# Reshaping a nanobody against an ArsR-type protein

We began with a nanobody of 116 residues, modelled against helices of a bacterial HTH arsR-type domain-containing protein.

The target: MHAAQSRTDEQLRALADPTRRAIVAMVAQGEHPAGRIAESFAMTRPAVSRHLRVLRLAGLIAMREDGTQKLYTADLDTLRALSTWFAGFWDTGLPRLKDLAETEAKST

The starting nanobody: QVQLQESGGGLVQAGGSLRLSCAASGNTEIIFWEGWYRQAPGKEREFVAGILLDVTKYADSVKGRFTISRDNAKNTVYLQMNSLKPEDTAVYYCAAFDLDNMRPYWGQGTQVTVSS

Co-folded model of the target and the binder:
């Protein structure tokens, strides 16, 4: 596997969860503290923190500290790279997305 | 199920503008990627523009002339095409991808014809 495909696989696995997709969409529109994200999804802070950690490790969101707050934004360079990958998805991406979905379903 | 319907195609003179619309209906909240592709007679379908969570990408041949945008309230994606050239003549297809079901959805296509 090429390194770029392995990173894309990790990102798609992180986005296989509908809640994580919605979180990325929210923070793509602007910077948000974890508490605001938790309120928006009616989730506890520990539950949101687990999602945010998965997204950060995949490089889909970034965090910065502002005093006592942790603020989250979408990683636009990473989202642009995914957009590039989707631009050609019937050549290389669609069978790979199918494989990832099947793997994720089995591992649950 | 998601259904896609393109509109806004037609005949336009070189240098002119058109705006294509792709209206999505059905269970649209599961859509992640949306894009425009085009196919000229005798050629393969090619990527034109895409949008992923408000992040846009364009084919080199259309950069600076075409703009993709999304209206979430209407579940509609637009392709604003300015400074049209005869080589932009093609059937334009809207596409969307659903990560939950791992399947693409295609519109039926709309013809754009640019006369010199």

Numbering runs sequentially along each chain and follows no antibody scheme. Every structure and outcome you will meet was computed, and none was measured in an experiment.

The binder's CDR1 laid Phe32 against the target's Leu15, Arg21 and Phe86, and Trp33 against Ser83 and Phe86. From CDR2, Leu52, Val55 and Lys57 followed the target's helix from Leu79 to Phe86, while Leu53 reached Val24. In CDR3, Phe97 and Pro104 met the target's Phe89. The framework joined in: Tyr37 hydrogen-bonded to the backbone of the target's Phe86 and Ala87, Phe47 covered Ala87, and Tyr37 and Trp106 leaned on Trp90.

Each trial altered the best design up to that point, which I will call the template.

## Trial 1: p.Ile30Gly

Against the target, the p.Ile30Gly form was predicted to perform far better than the starting template. In CDR1, Ile30 had made no lasting contact, and glycine only grazed the target's Arg21, so direct contacts hardly explain the gain. Perhaps removing the side chain relieved crowding, or let the loop adopt a backbone shape that suits glycine. This variant became the template.

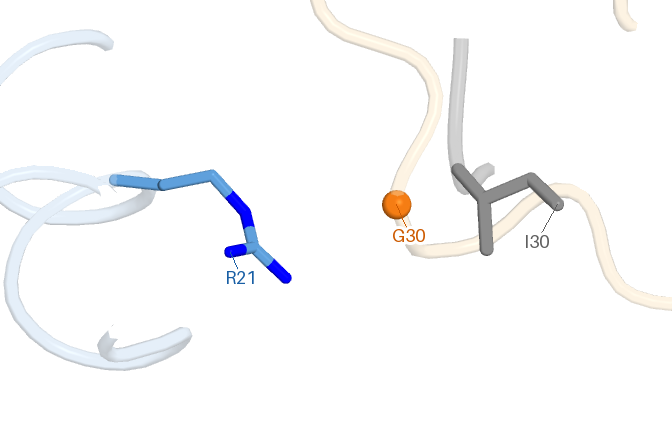
Close-up of p.Ile30Gly with the target's Arg21, showing the old side chain in gray, the new in orange and target residues in blue. Each close-up shows one of several predicted models, with close polar atoms joined by dashes; only those that persist from model to model count as bonds in the text.

## Trial 2: p.Pro104Glu

By the model's reckoning, p.Pro104Glu made a weaker binder than the template. The CDR3 proline had rested on the target's Phe89 and Trp90, and glutamate kept only Trp90. The binder's Lys57 gained contacts with Ser83 and Thr84, while its Leu53 left Ala25. A charged, flexible side chain probably suited this aromatic patch less well than proline's nonpolar ring. Pro104 stayed.

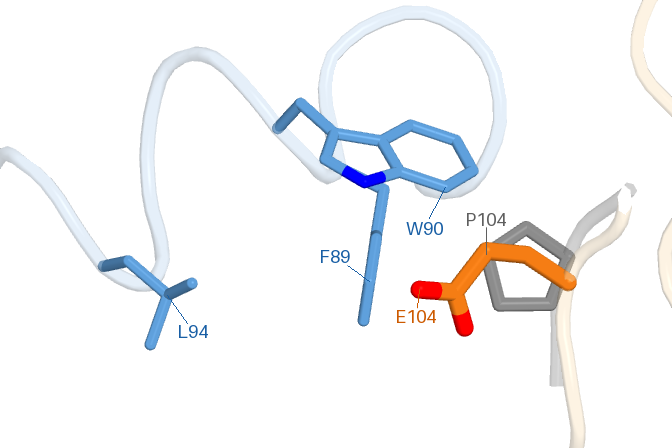
Close-up of p.Pro104Glu with the target's Phe89, Trp90 and Leu94.

## Trial 3: p.Gly30Ala

The affinity of p.Gly30Ala was estimated to be lower than the template's. Alanine brushed the target's Arg21 just as glycine had, but the binder's Asp100 lost its salt bridge to that arginine. Even a methyl group seemed to disturb the local arrangement, which fits a need for space or backbone freedom here. Gly30 remained.

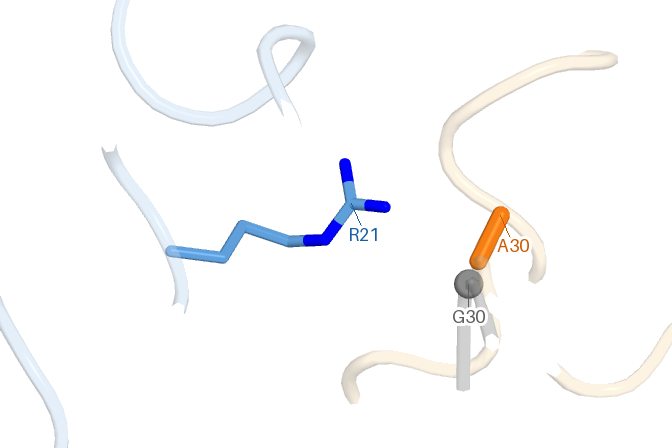
Close-up of p.Gly30Ala with the target's Arg21.

## Trial 4: p.Phe32Pro

Introduced into CDR1, p.Phe32Pro compromised the predicted affinity. Phenylalanine had lain against the target's Leu15 and Arg21, whereas proline only skimmed Arg21 and Phe86. The binder's Leu99 gained Leu12, but its Leu53 lost Ala25, its Val55 lost Arg80, and its Asp100 salt bridge broke. Proline was probably too short to reach Leu15 and may have strained the loop. The template was unchanged.

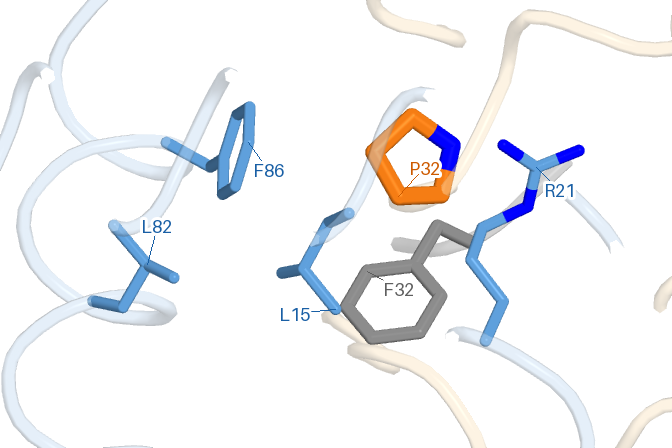
Close-up of p.Phe32Pro with the target's Leu15, Arg21, Leu82 and Phe86.

## Trial 5: p.Glu29Ser

In the model, p.Glu29Ser bound the target about as well as the template. Both residues at this CDR1 position made only glancing contact with the target's Arg21, and the binder's Leu99 slipped off Leu15. You might expect an acid near an arginine to matter, but this charge apparently contributed little. Glu29 was retained.

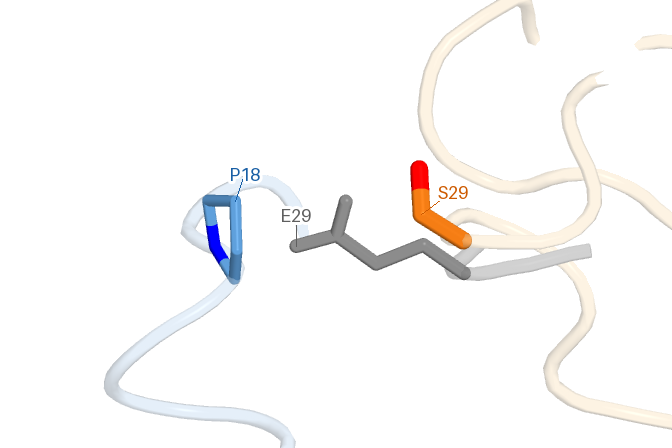
Close-up of p.Glu29Ser with the target's Pro18.

## Trial 6: p.Lys57Ser

With p.Lys57Ser, the binder likely ranked alongside the template. The CDR2 lysine had leaned on the target's Thr84, while the shorter serine just reached Ser83. Meanwhile, the binder's Trp33 gained a hydrogen bond to the Ser83 backbone. Either that compensated or the lysine contact was worth little. Lys57 stayed.

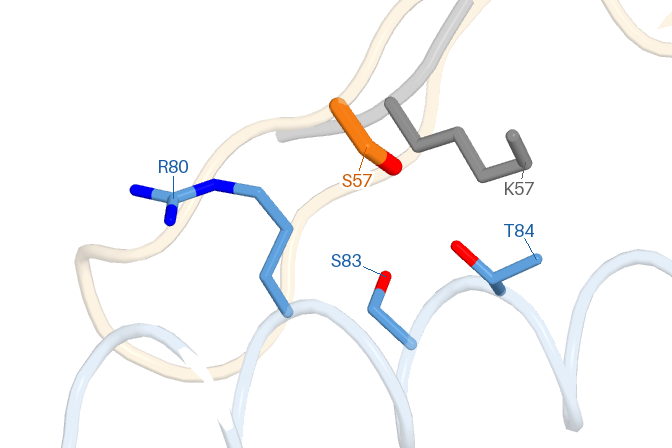
Close-up of p.Lys57Ser with the target's Arg80, Ser83 and Thr84.

## Trial 7: p.Leu99Val

The p.Leu99Val form was predicted to outperform the template. This CDR3 position touched the target's Leu15 and Arg21 both before and after, so the contacts alone gave no explanation. Valine is shorter and has fewer conformations, and it may have fitted the same spot with less strain. Val99 joined Gly30 in the new template.

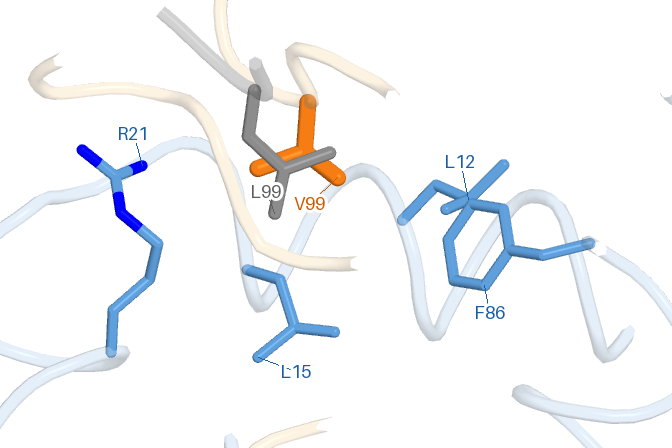
Close-up of p.Leu99Val with the target's Leu12, Leu15, Arg21 and Phe86.

## Trial 8: p.Leu52Phe

The model reckoned p.Leu52Phe a far weaker binder than the template. In CDR2, leucine had nestled against the target's Leu82, Ser83 and Phe86. Phenylalanine reached Leu79 but gave up Phe86, and the binder's Val99 lost Arg21. I would infer that the rigid ring could not settle where leucine had, and shifted the fit. Leu52 stayed.

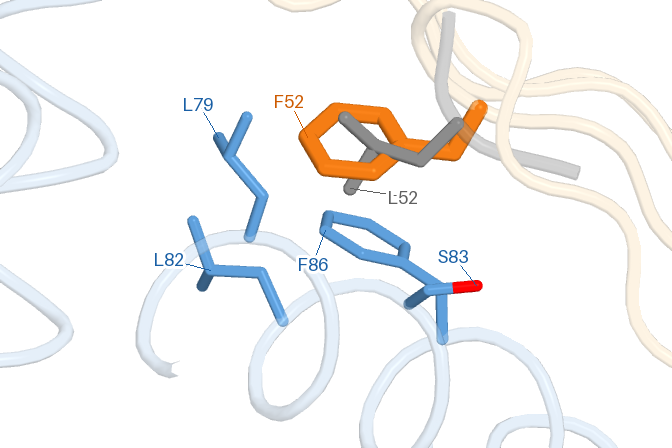
Close-up of p.Leu52Phe with the target's Leu79, Leu82, Ser83 and Phe86.

## Trial 9: p.Leu52Met

For p.Leu52Met, the estimated affinity was close to the template's. Methionine also reached the target's Leu79, yet held on to Leu82, Ser83 and Phe86, and the binder's Tyr37 gained a hydrogen bond to Trp90. A flexible nonpolar chain could apparently adapt where a ring could not. With no clear gain, the template kept leucine.

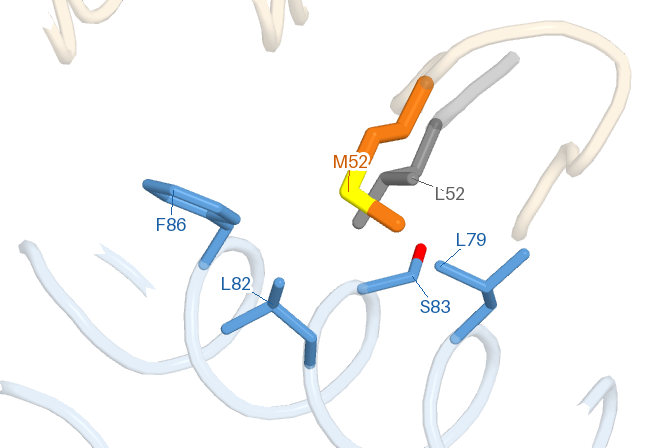
Close-up of p.Leu52Met with the target's Leu79, Leu82, Ser83 and Phe86.

## Trial 10: p.Phe32Tyr

Introducing p.Phe32Tyr severely compromised the computed affinity. Tyrosine kept the target's Arg21 but lost Leu15, while the binder's Leu53 left Ala25 and its Val99 left Arg21. The only addition was a hydroxyl, which needs both room and a polar partner, and the surface around Leu15 may have offered neither. The change was discarded.

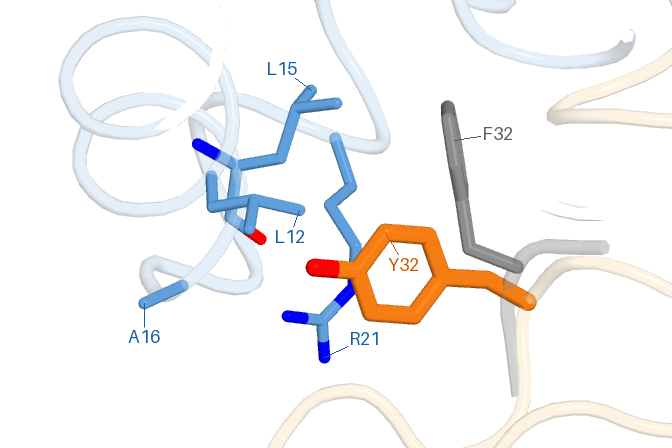
Close-up of p.Phe32Tyr with the target's Leu12, Leu15, Ala16 and Arg21.

## Trial 11: p.Phe97Tyr

The p.Phe97Tyr variant was modelled as about as good a binder as the template. Either ring at this CDR3 position lay against the target's Phe86 and Phe89. So the same hydroxyl that proved costly at binder position 32 was tolerated here, presumably because it had somewhere to point without disturbing the packing. Phe97 remained.

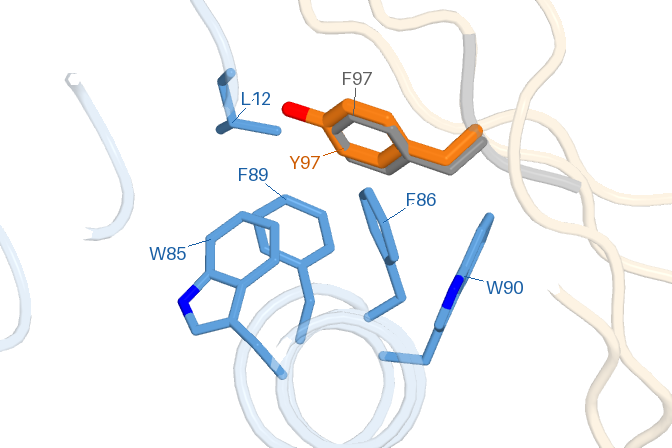
Close-up of p.Phe97Tyr with the target's Leu12, Trp85, Phe86, Phe89 and Trp90.

## Trial 12: p.Phe32Ile, p.Lys57Ile and p.Tyr105Val

With p.Phe32Ile, p.Lys57Ile and p.Tyr105Val together, the binder likely ranked below the template. Ile32 traded the target's Leu15 for Phe86 while keeping Arg21. Ile57 added Arg80 and Ser83 to Thr84, and Val105 in CDR3 grazed Trp90, where tyrosine had made no steady contact. Elsewhere, the binder's Leu52 lost Phe86, its Leu53 lost Ala25 and its Val99 lost Arg21. Losing Leu15 echoed earlier trials, but no single change could be blamed, and none was kept.

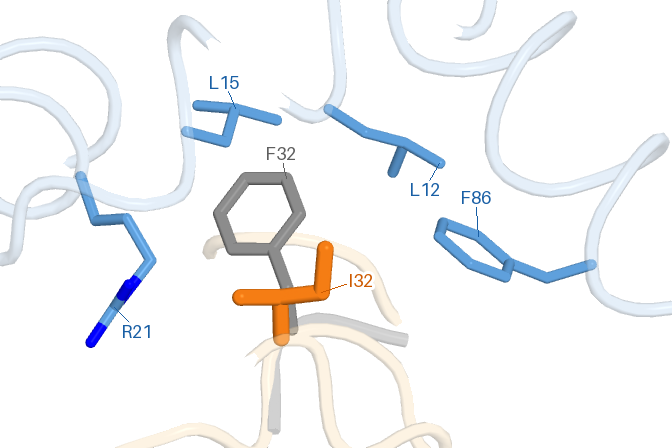
Close-up of p.Phe32Ile with the target's Leu12, Leu15, Arg21 and Phe86.

## Trial 13: p.Trp33Phe, p.Phe97Trp and p.Asp100Pro

The form carrying p.Trp33Phe, p.Phe97Trp and p.Asp100Pro was predicted to perform far worse than the template. Phe33 kept the target's Ser83 and Phe86, but lost Ala87 and tryptophan's hydrogen bond to Ser83. Trp97 added Leu97 of the target to Phe86 and Phe89. In CDR3, Pro100 gave up the Arg21 salt bridge and merely brushed the target's Ala101.

The binder's Phe32 gained Phe86 and its Leu53 gained Leu15, while its Val99 lost Arg21 and its Pro104 lost Phe89. Missing polar bonds or a distorted CDR3 could each have contributed. The template stood.

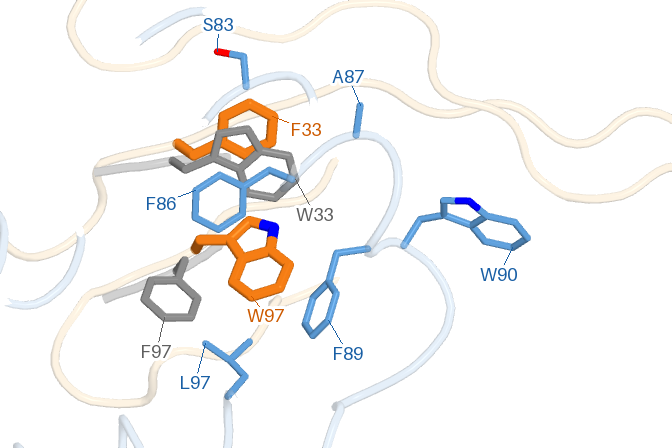
Close-up of p.Trp33Phe and p.Phe97Trp with the target's Ser83, Phe86, Ala87, Phe89, Trp90 and Leu97.

## Trial 14: p.Phe97Ile

By the model's account, p.Phe97Ile was a much weaker binder than the template. Isoleucine still touched the target's Phe86 and Phe89. The binder's Phe32 gained Phe86, its Lys57 hydrogen-bonded to Thr84, and its Leu53 left Ala25, none of which readily explains such a fall. Since tyrosine had been tolerated, a flat aromatic face probably mattered against these target rings. Phe97 stayed.

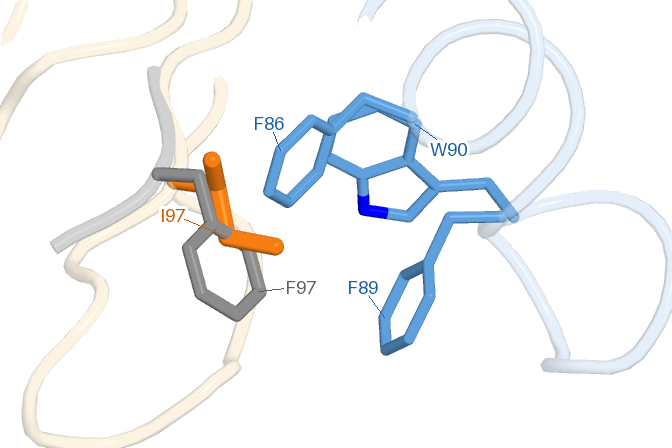
Close-up of p.Phe97Ile with the target's Phe86, Phe89 and Trp90, the old binder laid onto the new pose.

## Trial 15: p.Glu29Asp, p.Phe32Leu and p.Asp100Ala

Combining p.Glu29Asp, p.Phe32Leu and p.Asp100Ala gave an estimated affinity near the template's. Asp29 preserved the backbone hydrogen bond that Glu29 by now made to the target's Arg21. Leu32 kept Leu15 and exchanged Arg21 for Phe86, while Ala100 lost the salt bridge and only skimmed Ala16. The binder's Val99 gained Leu12 and Ala16, and its Leu53 lost Ala25. The salt bridge was dispensable in this setting, perhaps offset by the new nonpolar contacts. The template did not move.

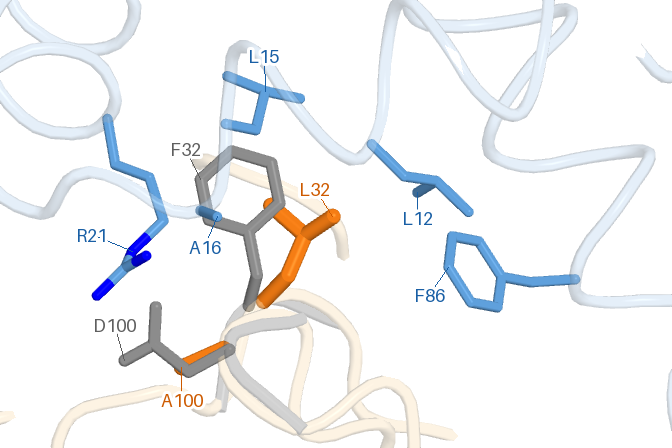
Close-up of p.Phe32Leu and p.Asp100Ala with the target's Leu12, Leu15, Ala16, Arg21 and Phe86, the old binder laid onto the new pose.

## Trial 16: p.Glu29Gln

Introduced alone, p.Glu29Gln roughly conserved the predicted affinity. Glutamine made the same backbone hydrogen bond to the target's Arg21 as glutamate. A bond from the main chain needs no particular side chain, which would fit this position's tolerance. Glu29 stayed.

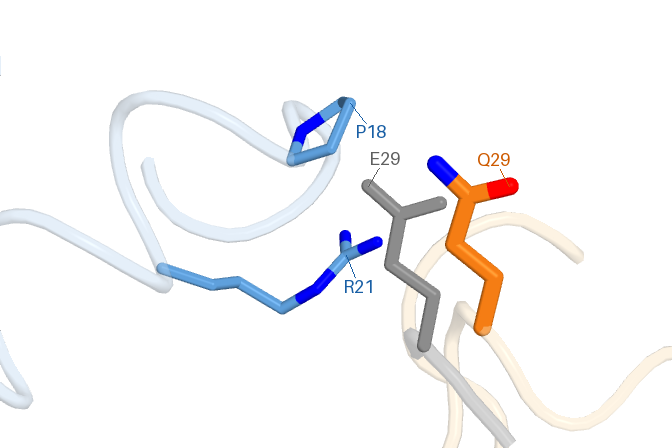
Close-up of p.Glu29Gln with the target's Pro18 and Arg21.

## Trial 17: p.Leu52Phe, p.Lys57Arg and p.Pro104Val

The variant with p.Leu52Phe, p.Lys57Arg and p.Pro104Val was computed to be a far worse binder than the template. Phe52 gained the target's Leu15 and Leu79 but again lost Phe86. Arg57 added a hydrogen bond to Thr84, and Val104 kept Trp90 while losing Phe89 and Leu97. The binder's Phe32 gained Phe86, its Met102 left Leu12, and its Tyr37 lost the bond to the Ala87 backbone. Because p.Leu52Phe had done badly alone, it was the likeliest cause, though the others may have contributed. All were dropped.

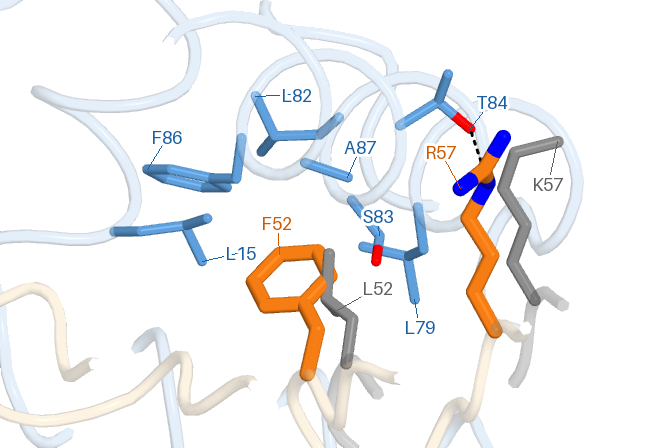
Close-up of p.Leu52Phe and p.Lys57Arg with the target's Leu15, Leu79, Leu82, Ser83, Thr84, Phe86 and Ala87.

## Trial 18: p.Gly30Asp, p.Phe32Asp and p.Tyr105Gln

With p.Gly30Asp, p.Phe32Asp and p.Tyr105Gln, the binder likely ranked far below the template. The model could not place it reliably, so there were no new contacts to read. Previously, Gly30 had grazed the target's Arg21, Phe32 had covered Leu15 and Arg21, and Tyr105 had no regular partner. A side chain at position 30 and a charge facing Leu15 were both plausible liabilities, despite the nearby arginine. The template was kept.

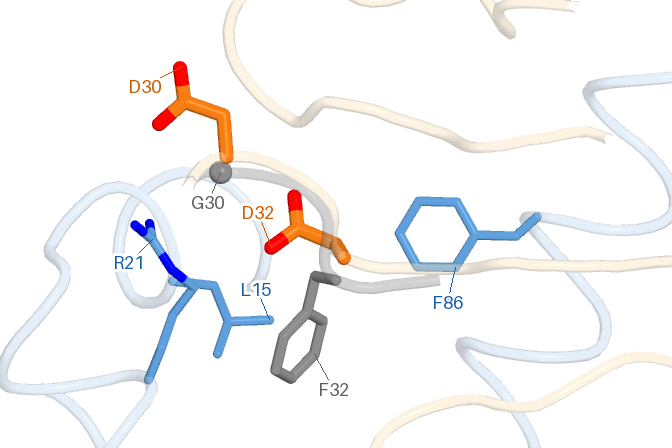
Close-up of p.Phe32Asp and p.Gly30Asp with the target's Leu15, Arg21 and Phe86, the variant laid onto the earlier design's pose.

## Trial 19: p.Phe32Leu, p.Asp54Val and p.Asp100Glu

Together, p.Phe32Leu, p.Asp54Val and p.Asp100Glu were predicted to perform better than the template. Leu32 again held the target's Leu15 and swapped Arg21 for Phe86. In CDR2, Val54 gave up aspartate's hydrogen bond to the target's Gln29 for light contact with Ala25 and Ala28. The longer Glu100 kept the salt bridge and also lay along Arg21.

As in trial 15, the binder's Val99 gained Leu12 and Ala16 and its Leu53 lost Ala25. Having that packing together with the salt bridge may have made the difference, though no change was isolated. All three were carried forward.

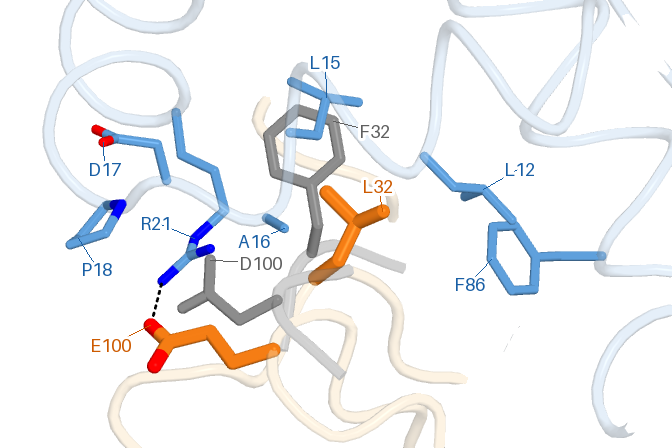
Close-up of p.Phe32Leu and p.Asp100Glu with the target's Leu12, Leu15, Ala16, Asp17, Pro18, Arg21 and Phe86.

## The resulting design

That last variant was the best overall, carrying p.Ile30Gly, p.Phe32Leu, p.Asp54Val, p.Leu99Val and p.Asp100Glu. It was predicted to bind far better than the start, with a confidently modelled interface.

Its sequence: QVQLQESGGGLVQAGGSLRLSCAASGNTEGILWEGWYRQAPGKEREFVAGILLVVTKYADSVKGRFTISRDNAKNTVYLQMNSLKPEDTAVYYCAAFDVENMRPYWGQGTQVTVSS

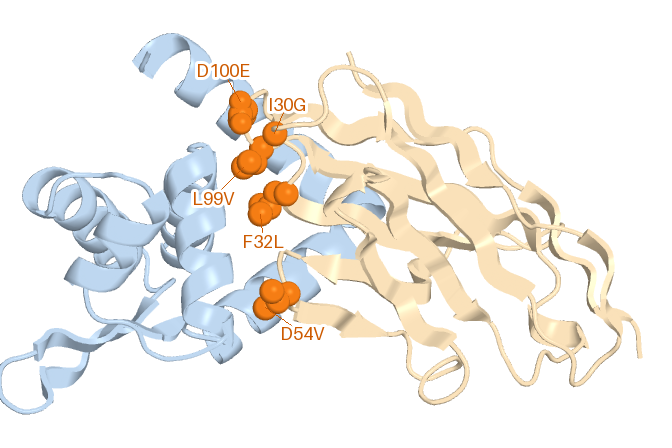
The whole final complex, with the target in pale blue, the binder in pale orange and side chains that differ from the start as orange spheres.

## What this target wants

The predictions favor a closely fitted, largely nonpolar surface over the target's Leu15, Phe86 and Trp90. On the binder, that means leucine or phenylalanine at 32, reaching Leu15, and leucine or methionine at 52, reaching Phe86. They favor phenylalanine or tyrosine at 97, compact valine at 99 and proline at 104. Trp33 and the framework's Tyr37, Phe47 and Trp106 completed the modelled cover of the target's Phe86, Ala87 and Trp90, although none was tested alone.

Near the target's Arg21, the predictions favor glycine at binder position 30. Glu100 supplied a salt bridge there, but its benefit, like that of Val54, appeared only in combination. Binder positions 29 and 57 looked forgiving.

They argue against a side chain at binder position 30, proline or a polar group at 32, phenylalanine at 52, isoleucine at 97 and glutamate at 104. Above all, they favor fit over bulk: both single changes that improved the predicted binding made a side chain smaller.